# Mutating a nanobody against antibiotic biosynthesis monooxygenase

The target is a bacterial antibiotic biosynthesis monooxygenase.

Target sequence: MSNALTWIVLMSVRDGELDNARTLMREMVESTQAEPGTLAYEWFLTEDSSTCHLYERYADSDAAMVHIGTFGQKYAERFMGCFEPTNVHVYGEPSAEARTALDEFDATYFGTFGGFFR

Starting nanobody, numbered sequentially along the chain: QVQLVESGGGLVQAGGSLRLSCAASGISLVGLVLAWYRQDPGKQRALVARIMMANVTEYDDSVKGRFTISRDNAKNTVHLQMNSLKPEDTAVYYCNAYRRRTGQDYWGQGTQVTVSS

Modelled complex:
Amino acid sequence: MSNALTWIVLMSVRDGELDNARTLMREMVESTQAEPGTLAYEWFLTEDSSTCHLYERYADSDAAMVHIGTFGQKYAERFMGCFEPTNVHVYGEPSAEARTALDEFDATYFGTFGGFFR
Amino acid sequence: QVQLVESGGGLVQAGGSLRLSCAASGISLVGLVLAWYRQDPGKQRALVARIMMANVTEYDDSVKGRFTISRDNAKNTVHLQMNSLKPEDTAVYYCNAYRRRTGQDYWGQGTQVTVSS
């Protein structure tokens, strides 16, 4: 999709917080499943459970803004208690509004160079 | 060329209030972890308050309910509202900005807060 916006959150799991992180992840997945514009929302954990990557894909910037709003309102405090984010890598061409929001997460932006998504 | 400049410190009576401000130049505070630390003579700097992404905050237990950290990205500032001040709050207060992505760490020069009985 030409308007699609994708990002990966790279983070560590805080010491002693894995059970809380798993509970929160399940709640956030359930909430995110109800978002019609969210196309992918996948959490990946290293075997030792110390490092977590979150892959997110949105139909467009407006869909991304819905998710970001819900995160800020409902989950941000618990999220920062369980995880320590280090990088956010954003792929695509965010709208000005989405870029302003993603800048708050210290995002790095990669514009489209080529390829396709089915 | 990066500077963090604190202001708003000074002498105040117990029970009073102060508002510390930290203005950044040469760097945008957007996306950074911002904090106030205090330093007592002969001790390491200790965290007082921190504001992180999505405006998630942390406070030292001794200041919870009395101090409030906030950020103003439009003005490129971070603030510490200090209410119900006690003589034990007397210290040099430092503004800190930290970029997790790169490990960049910036400090102000500090501002003295003195709370008299």

Every structure and binding effect here is a computed prediction, not a measurement.

## Step 1: G to N at 31, A to T at 54, R to S at 101

In the starting nanobody, our first reference, G31 and A54 only graze the target, while R101 forms a salt bridge with target D106. The computed result for these three mutations is far weaker binding. No reliable pose emerges. Losing the charge pair may contribute, but its effect isn't isolated.

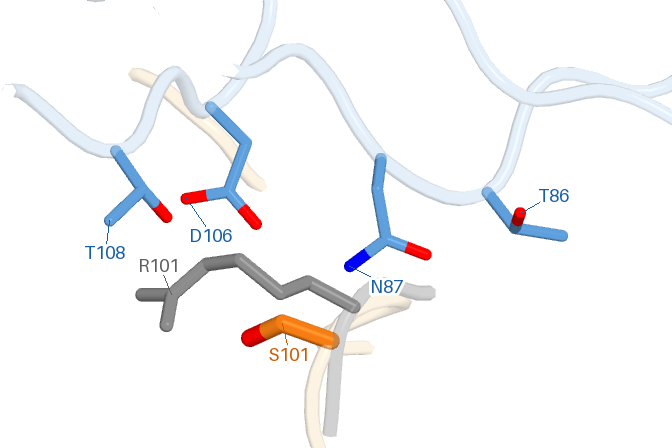
R to S at 101, overlaid on the reference pose near target D106, with the old side chain gray, the new one orange and target residues blue. Here and below, any dashes link polar atoms that lie close in one sampled model; the text follows the consensus of the predictions, so the two can differ.

## Step 2: V to Y at 56, R to T at 100, R to L at 101

Binder V56 rests on target A76, E77 and M80. R100 meets target E84 and hydrogen-bonds to the P85 backbone, while R101 pairs with D106. Engineered into the reference, these mutations greatly loosen predicted binding. The pose is uncertain, perhaps from added bulk or from losing positive charge beside an acidic surface.

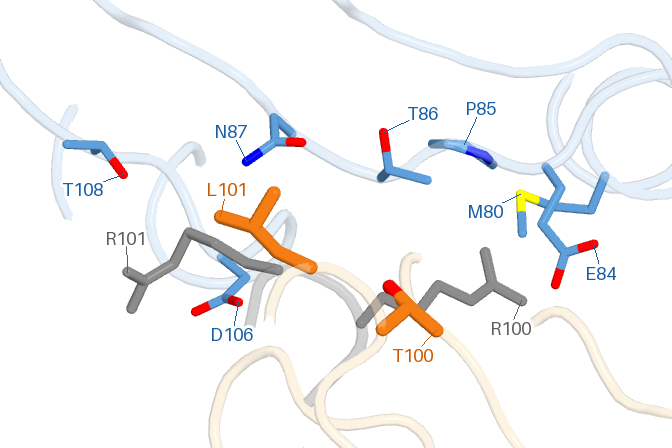
R to T at 100 and R to L at 101, overlaid near target E84, P85 and D106.

## Step 3: V to E at 30, G to F at 31, V to S at 56

Let's talk about replacing V30 and G31, which lie beside target D103 and E104, along with V56, which touches target A76, E77 and M80. It badly hurts predicted binding, leaving no dependable pose. Glutamate could repel those acidic neighbors, though either other mutation might be responsible.

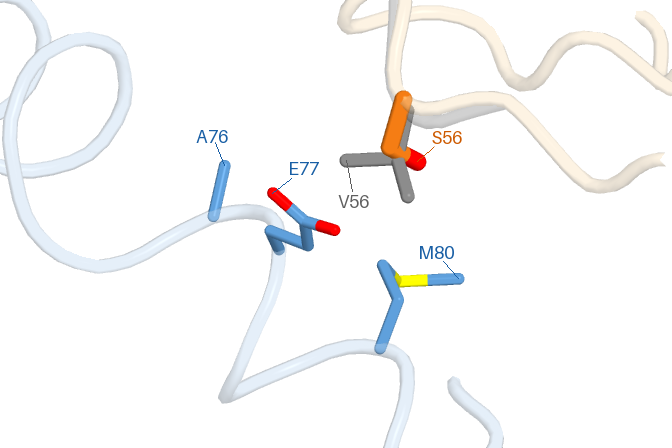
V to S at 56, overlaid near target A76, E77 and M80.

## Step 4: R to Y at 101

Only R101 changes, giving up its salt bridge to target D106. Computed binding is far weaker, and the nanobody cannot be placed reliably. Tyrosine is large and can hydrogen-bond but is neutral, which suggests that this position needs positive charge.

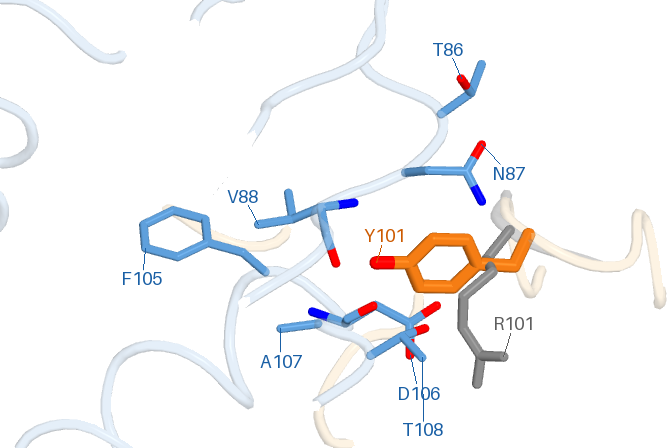
R to Y at 101, overlaid near target D106 and T108.

## Step 5: V to G at 56, R to I at 100, R to Q at 101

Binder V56 leans on the target helix carrying M80, R100 reaches target E84 and P85, and R101 pairs with D106. Built into the reference, this trio sharply loosens modelled binding. No clear pose forms. Neutral glutamine cannot make a salt bridge and glycine offers no side chain for packing, so several causes are plausible.

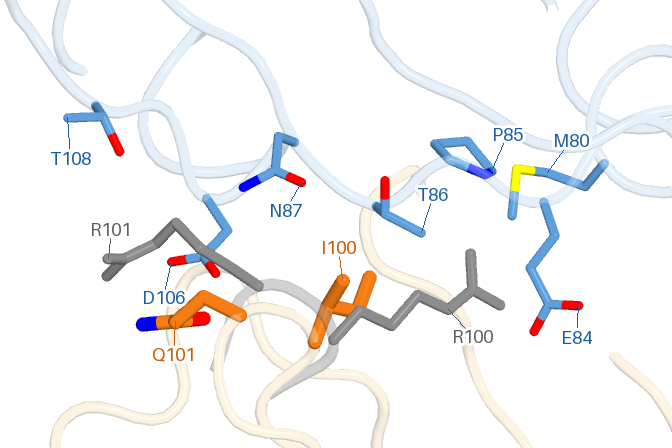
R to I at 100 and R to Q at 101, overlaid near target E84, T86 and D106.

## Step 6: G to I at 31, A to I at 54, V to G at 56

Consider enlarging G31 and A54, which brush the target, while removing the V56 side chain from target A76, E77 and M80. This is expected to hurt binding severely. With no trustworthy pose, crowding by the branched isoleucines and lost valine packing both remain guesses.

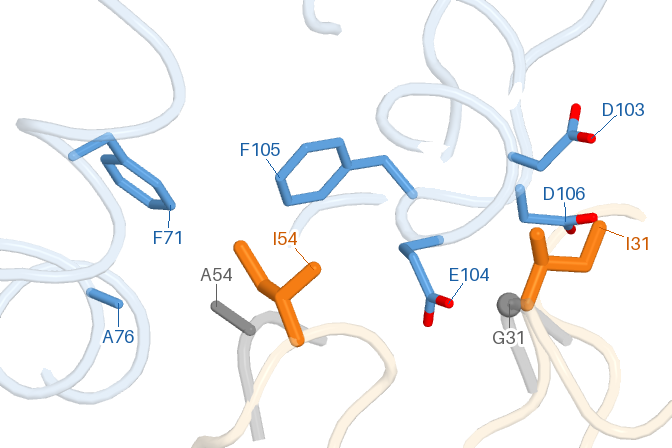
G to I at 31 and A to I at 54, overlaid near target F71, E104 and F105.

## Step 7: R to H at 99

Binder R99 lies against target D106 and forms a salt bridge with it. The prediction for histidine is much weaker binding. H99 still hydrogen-bonds to D106, but this shorter, mostly neutral side chain apparently cannot replace the charge pair.

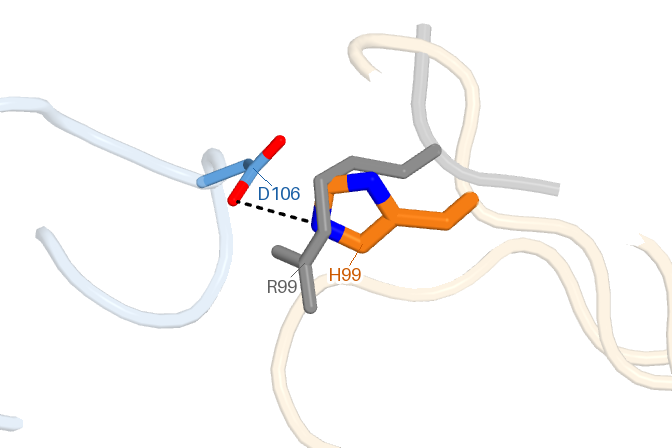
R to H at 99, beside target D106.

## Step 8: G to L at 31

Binder G31 skims target D103, E104 and D106. Placed in the reference, leucine greatly loosens predicted binding. No convincing pose results. A bulky hydrophobic group may fit poorly against this acidic patch.

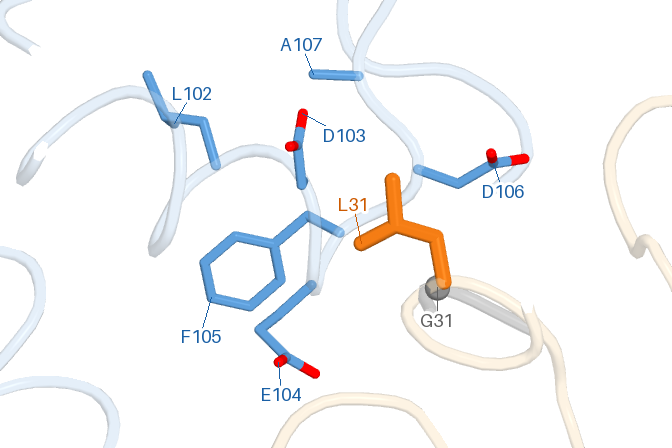
G to L at 31, overlaid near target D103, E104 and D106.

## Step 9: G to K at 31

Let's look at lysine in place of G31, at the edge of the same target acids. It hurts computed binding badly, and the pose is unresolved. Complementary charge is not enough here, perhaps because the long side chain lacks room or alters the loop.

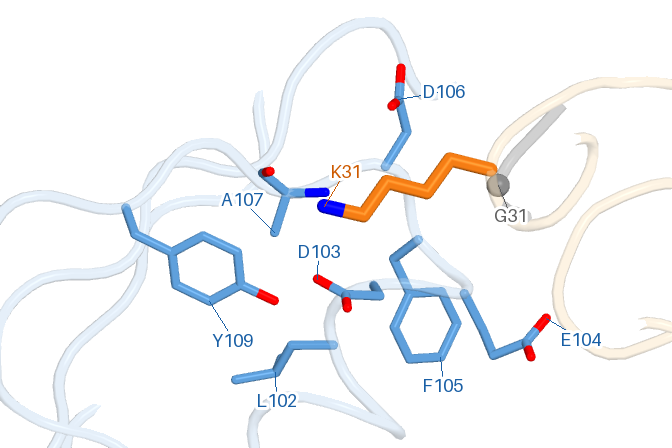
G to K at 31, overlaid near target D103, E104 and D106.

## Step 10: V to M at 30

Binder V30 sits against target D103 and E104. Computed binding is weaker with methionine. M30 touches the same residues, so the contacts don't explain the loss.

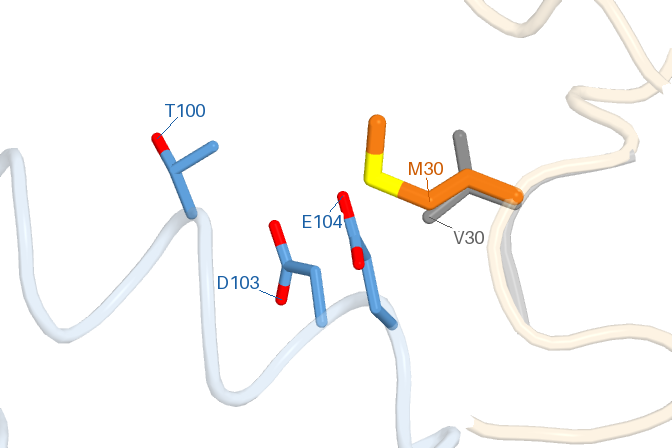
V to M at 30, beside target D103 and E104.

## Step 11: G to N at 31, R to Y at 99, R to L at 100

Binder G31 makes only glancing contact, R99 pairs with target D106, and R100 meets target E84 and P85. Introduced into the reference, these mutations loosen predicted binding drastically. No pose is credible. Removing arginines that face acids is a plausible cause, though position 31 could also contribute.

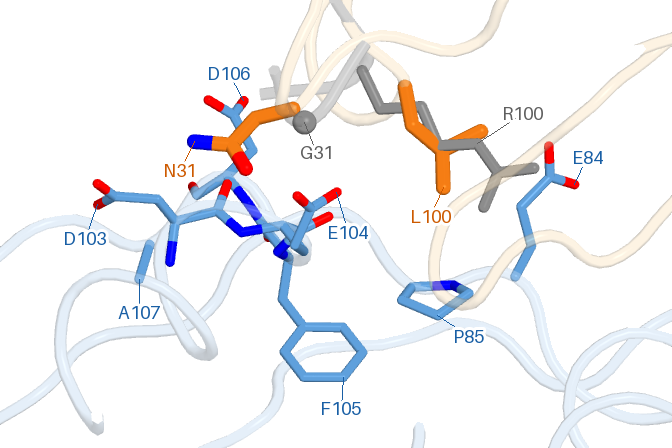
G to N at 31 and R to L at 100, overlaid near target E84, P85 and D106.

## Step 12: M to N at 53, R to L at 99, R to G at 100

Now take M53, nestled among target F71, M80, P85 and F105, with R99 at target D106 and R100 at E84 and P85. Replacing them hurts modelled binding greatly and leaves the placement uncertain. Polar asparagine probably suits that hydrophobic patch poorly, but the lost arginines confound the comparison.

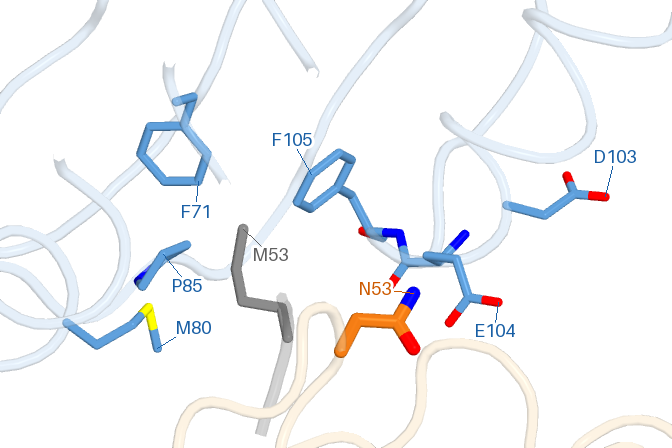
M to N at 53, overlaid near target F71, M80, P85 and F105.

## Step 13: G to P at 31

Binder G31 is just within reach of target D103, E104 and D106. Computed binding is essentially unaltered with proline, so the reference keeps glycine. P31 settles against D106. Its compact ring may fit a space or loop shape that leucine and lysine do not.

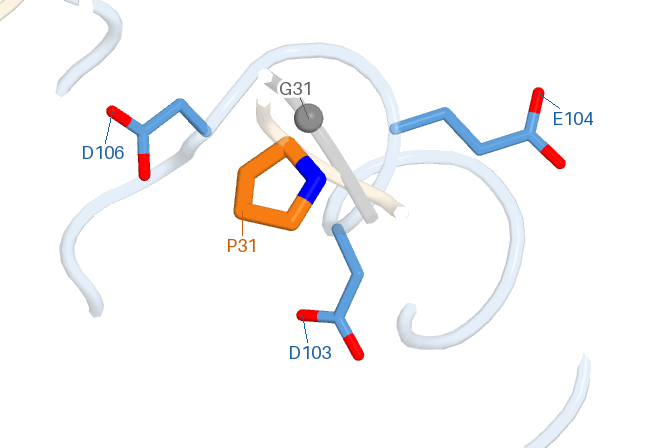
G to P at 31, beside target D103, E104 and D106.

## Step 14: M to Y at 53

Binder M53 contacts target F71, M80, P85 and F105. Engineered into the reference, tyrosine tightens predicted binding, and this design becomes the new reference.

Y53 gives up F71 but keeps M80, P85 and F105, while binder A54 now rests on target F105. The rigid aromatic ring may match this hydrophobic surface better than flexible methionine does.

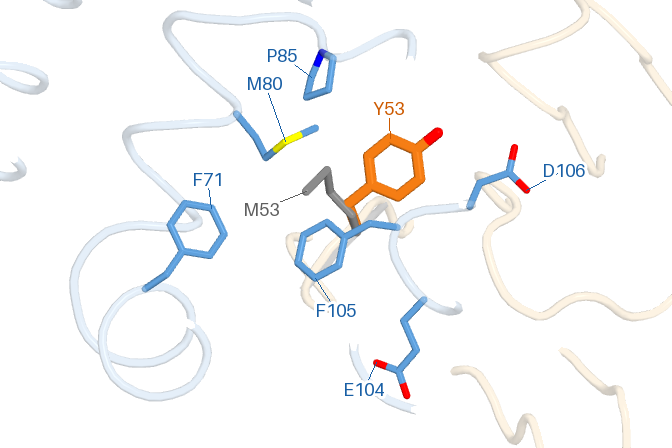
M to Y at 53, among target F71, M80, P85 and F105.

## Step 15: A to W at 54, V to I at 56, R to N at 100

Let's turn to A54, against target F105, and V56, against target A76, E77 and M80. In this reference, R100 touches target T86 and forms a salt bridge with E84. Mutating all three badly hurts predicted binding.

W54 reaches target I68 and G72 as well as F105, I56 keeps valine's partners, and N100 hydrogen-bonds to the target's P85 backbone. However, the E84 salt bridge disappears, and binder V30 loses target E104. Tryptophan may nudge the nanobody out of place despite its extra contacts.

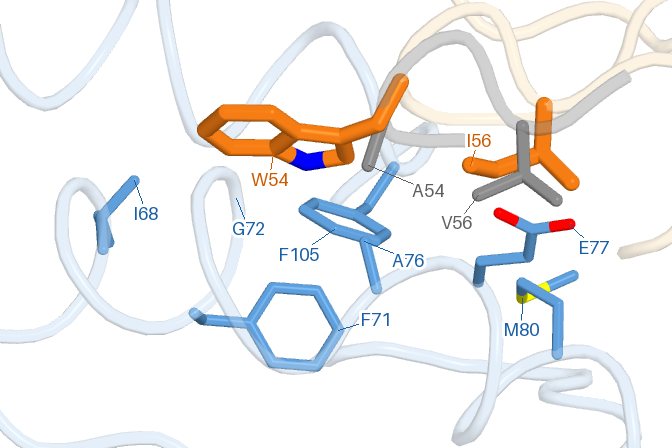
A to W at 54 and V to I at 56, beside target I68, G72, M80 and F105.

## Step 16: R to Y at 99

Binder R99 still holds its salt bridge with target D106. The computed outcome for tyrosine is far weaker binding, with no settled pose. As with histidine, missing positive charge is the likely reason.

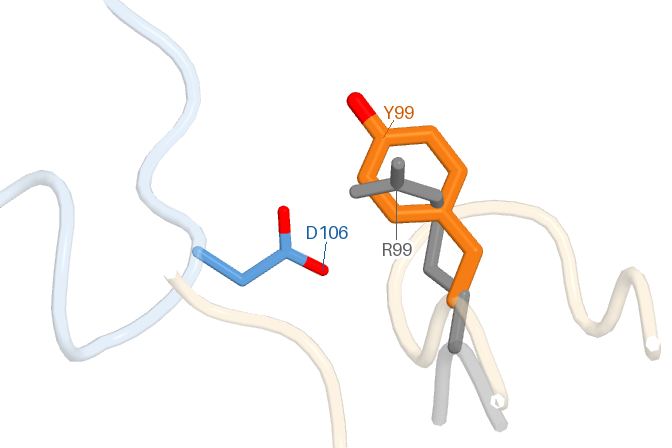
R to Y at 99, near target D106.

## Step 17: Y to H at 53, R to K at 100, R to T at 101

Binder Y53 lies on target M80, P85 and F105, while R100 and R101 pair with target E84 and D106, respectively. Added to the reference, these mutations greatly loosen expected binding. The pose is unreliable. Lysine preserves the charge at 100, so suspicion falls more on neutral T101 or the smaller, more polar H53.

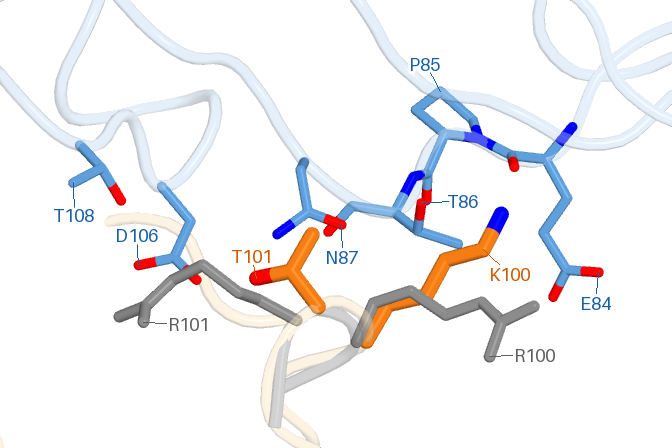
R to K at 100 and R to T at 101, overlaid near target E84 and D106.

## Step 18: Y to R at 98, R to I at 100, R to K at 101

Let's talk about replacing Y98, which has no lasting target contact, together with R100 and R101, the partners of target E84 and D106. It helps predicted binding, and all three mutations enter the reference.

K101 keeps the D106 salt bridge, packs against that residue, and hydrogen-bonds to its backbone and to target T108. I100 touches target T86 but gives up E84, R98 finds no steady partner, and binder A54 loses its packing on target F105. Lysine's hydrogen bonds may outweigh those losses, though no single mutation can take the credit.

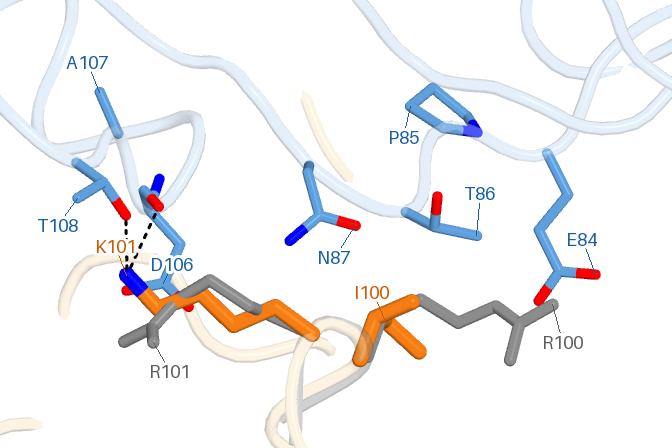
R to I at 100 and R to K at 101, beside target E84, T86, D106 and T108.

## The resulting design

The best design carries M to Y at position 53, Y to R at 98, R to I at 100 and R to K at 101. It is predicted to bind far better than the start, with a confidently modelled interface.

Final sequence: QVQLVESGGGLVQAGGSLRLSCAASGISLVGLVLAWYRQDPGKQRALVARIMYANVTEYDDSVKGRFTISRDNAKNTVHLQMNSLKPEDTAVYYCNARRIKTGQDYWGQGTQVTVSS

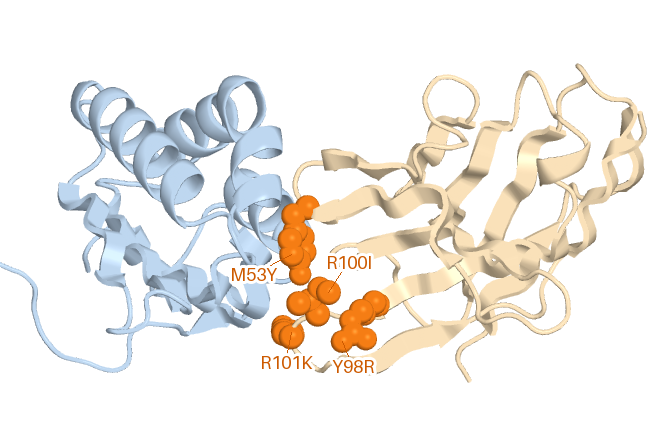
The final complex, with the target pale blue, the binder pale orange and mutated side chains as orange spheres.

## What this target wants

The predictions favor positive charge around target D106, supplied by arginine at binder position 99 and lysine or arginine at 101. They also favor a large, mostly hydrophobic side chain at 53, with tyrosine preferred over methionine against target M80, P85 and F105. Position 100 can do without charge, at least as isoleucine alongside R98 and K101.

The supporting contacts persist from the start: binder V30 on target D103 and E104, M52 and V56 on target M80, and framework N73 hydrogen-bonding to target E104.

The predictions argue against neutral residues at 99 or 101, methionine at 30, and long side chains at 31, where glycine or proline fits. Enlarging 54 or replacing V56 also fares poorly, though those changes appear only alongside other mutations.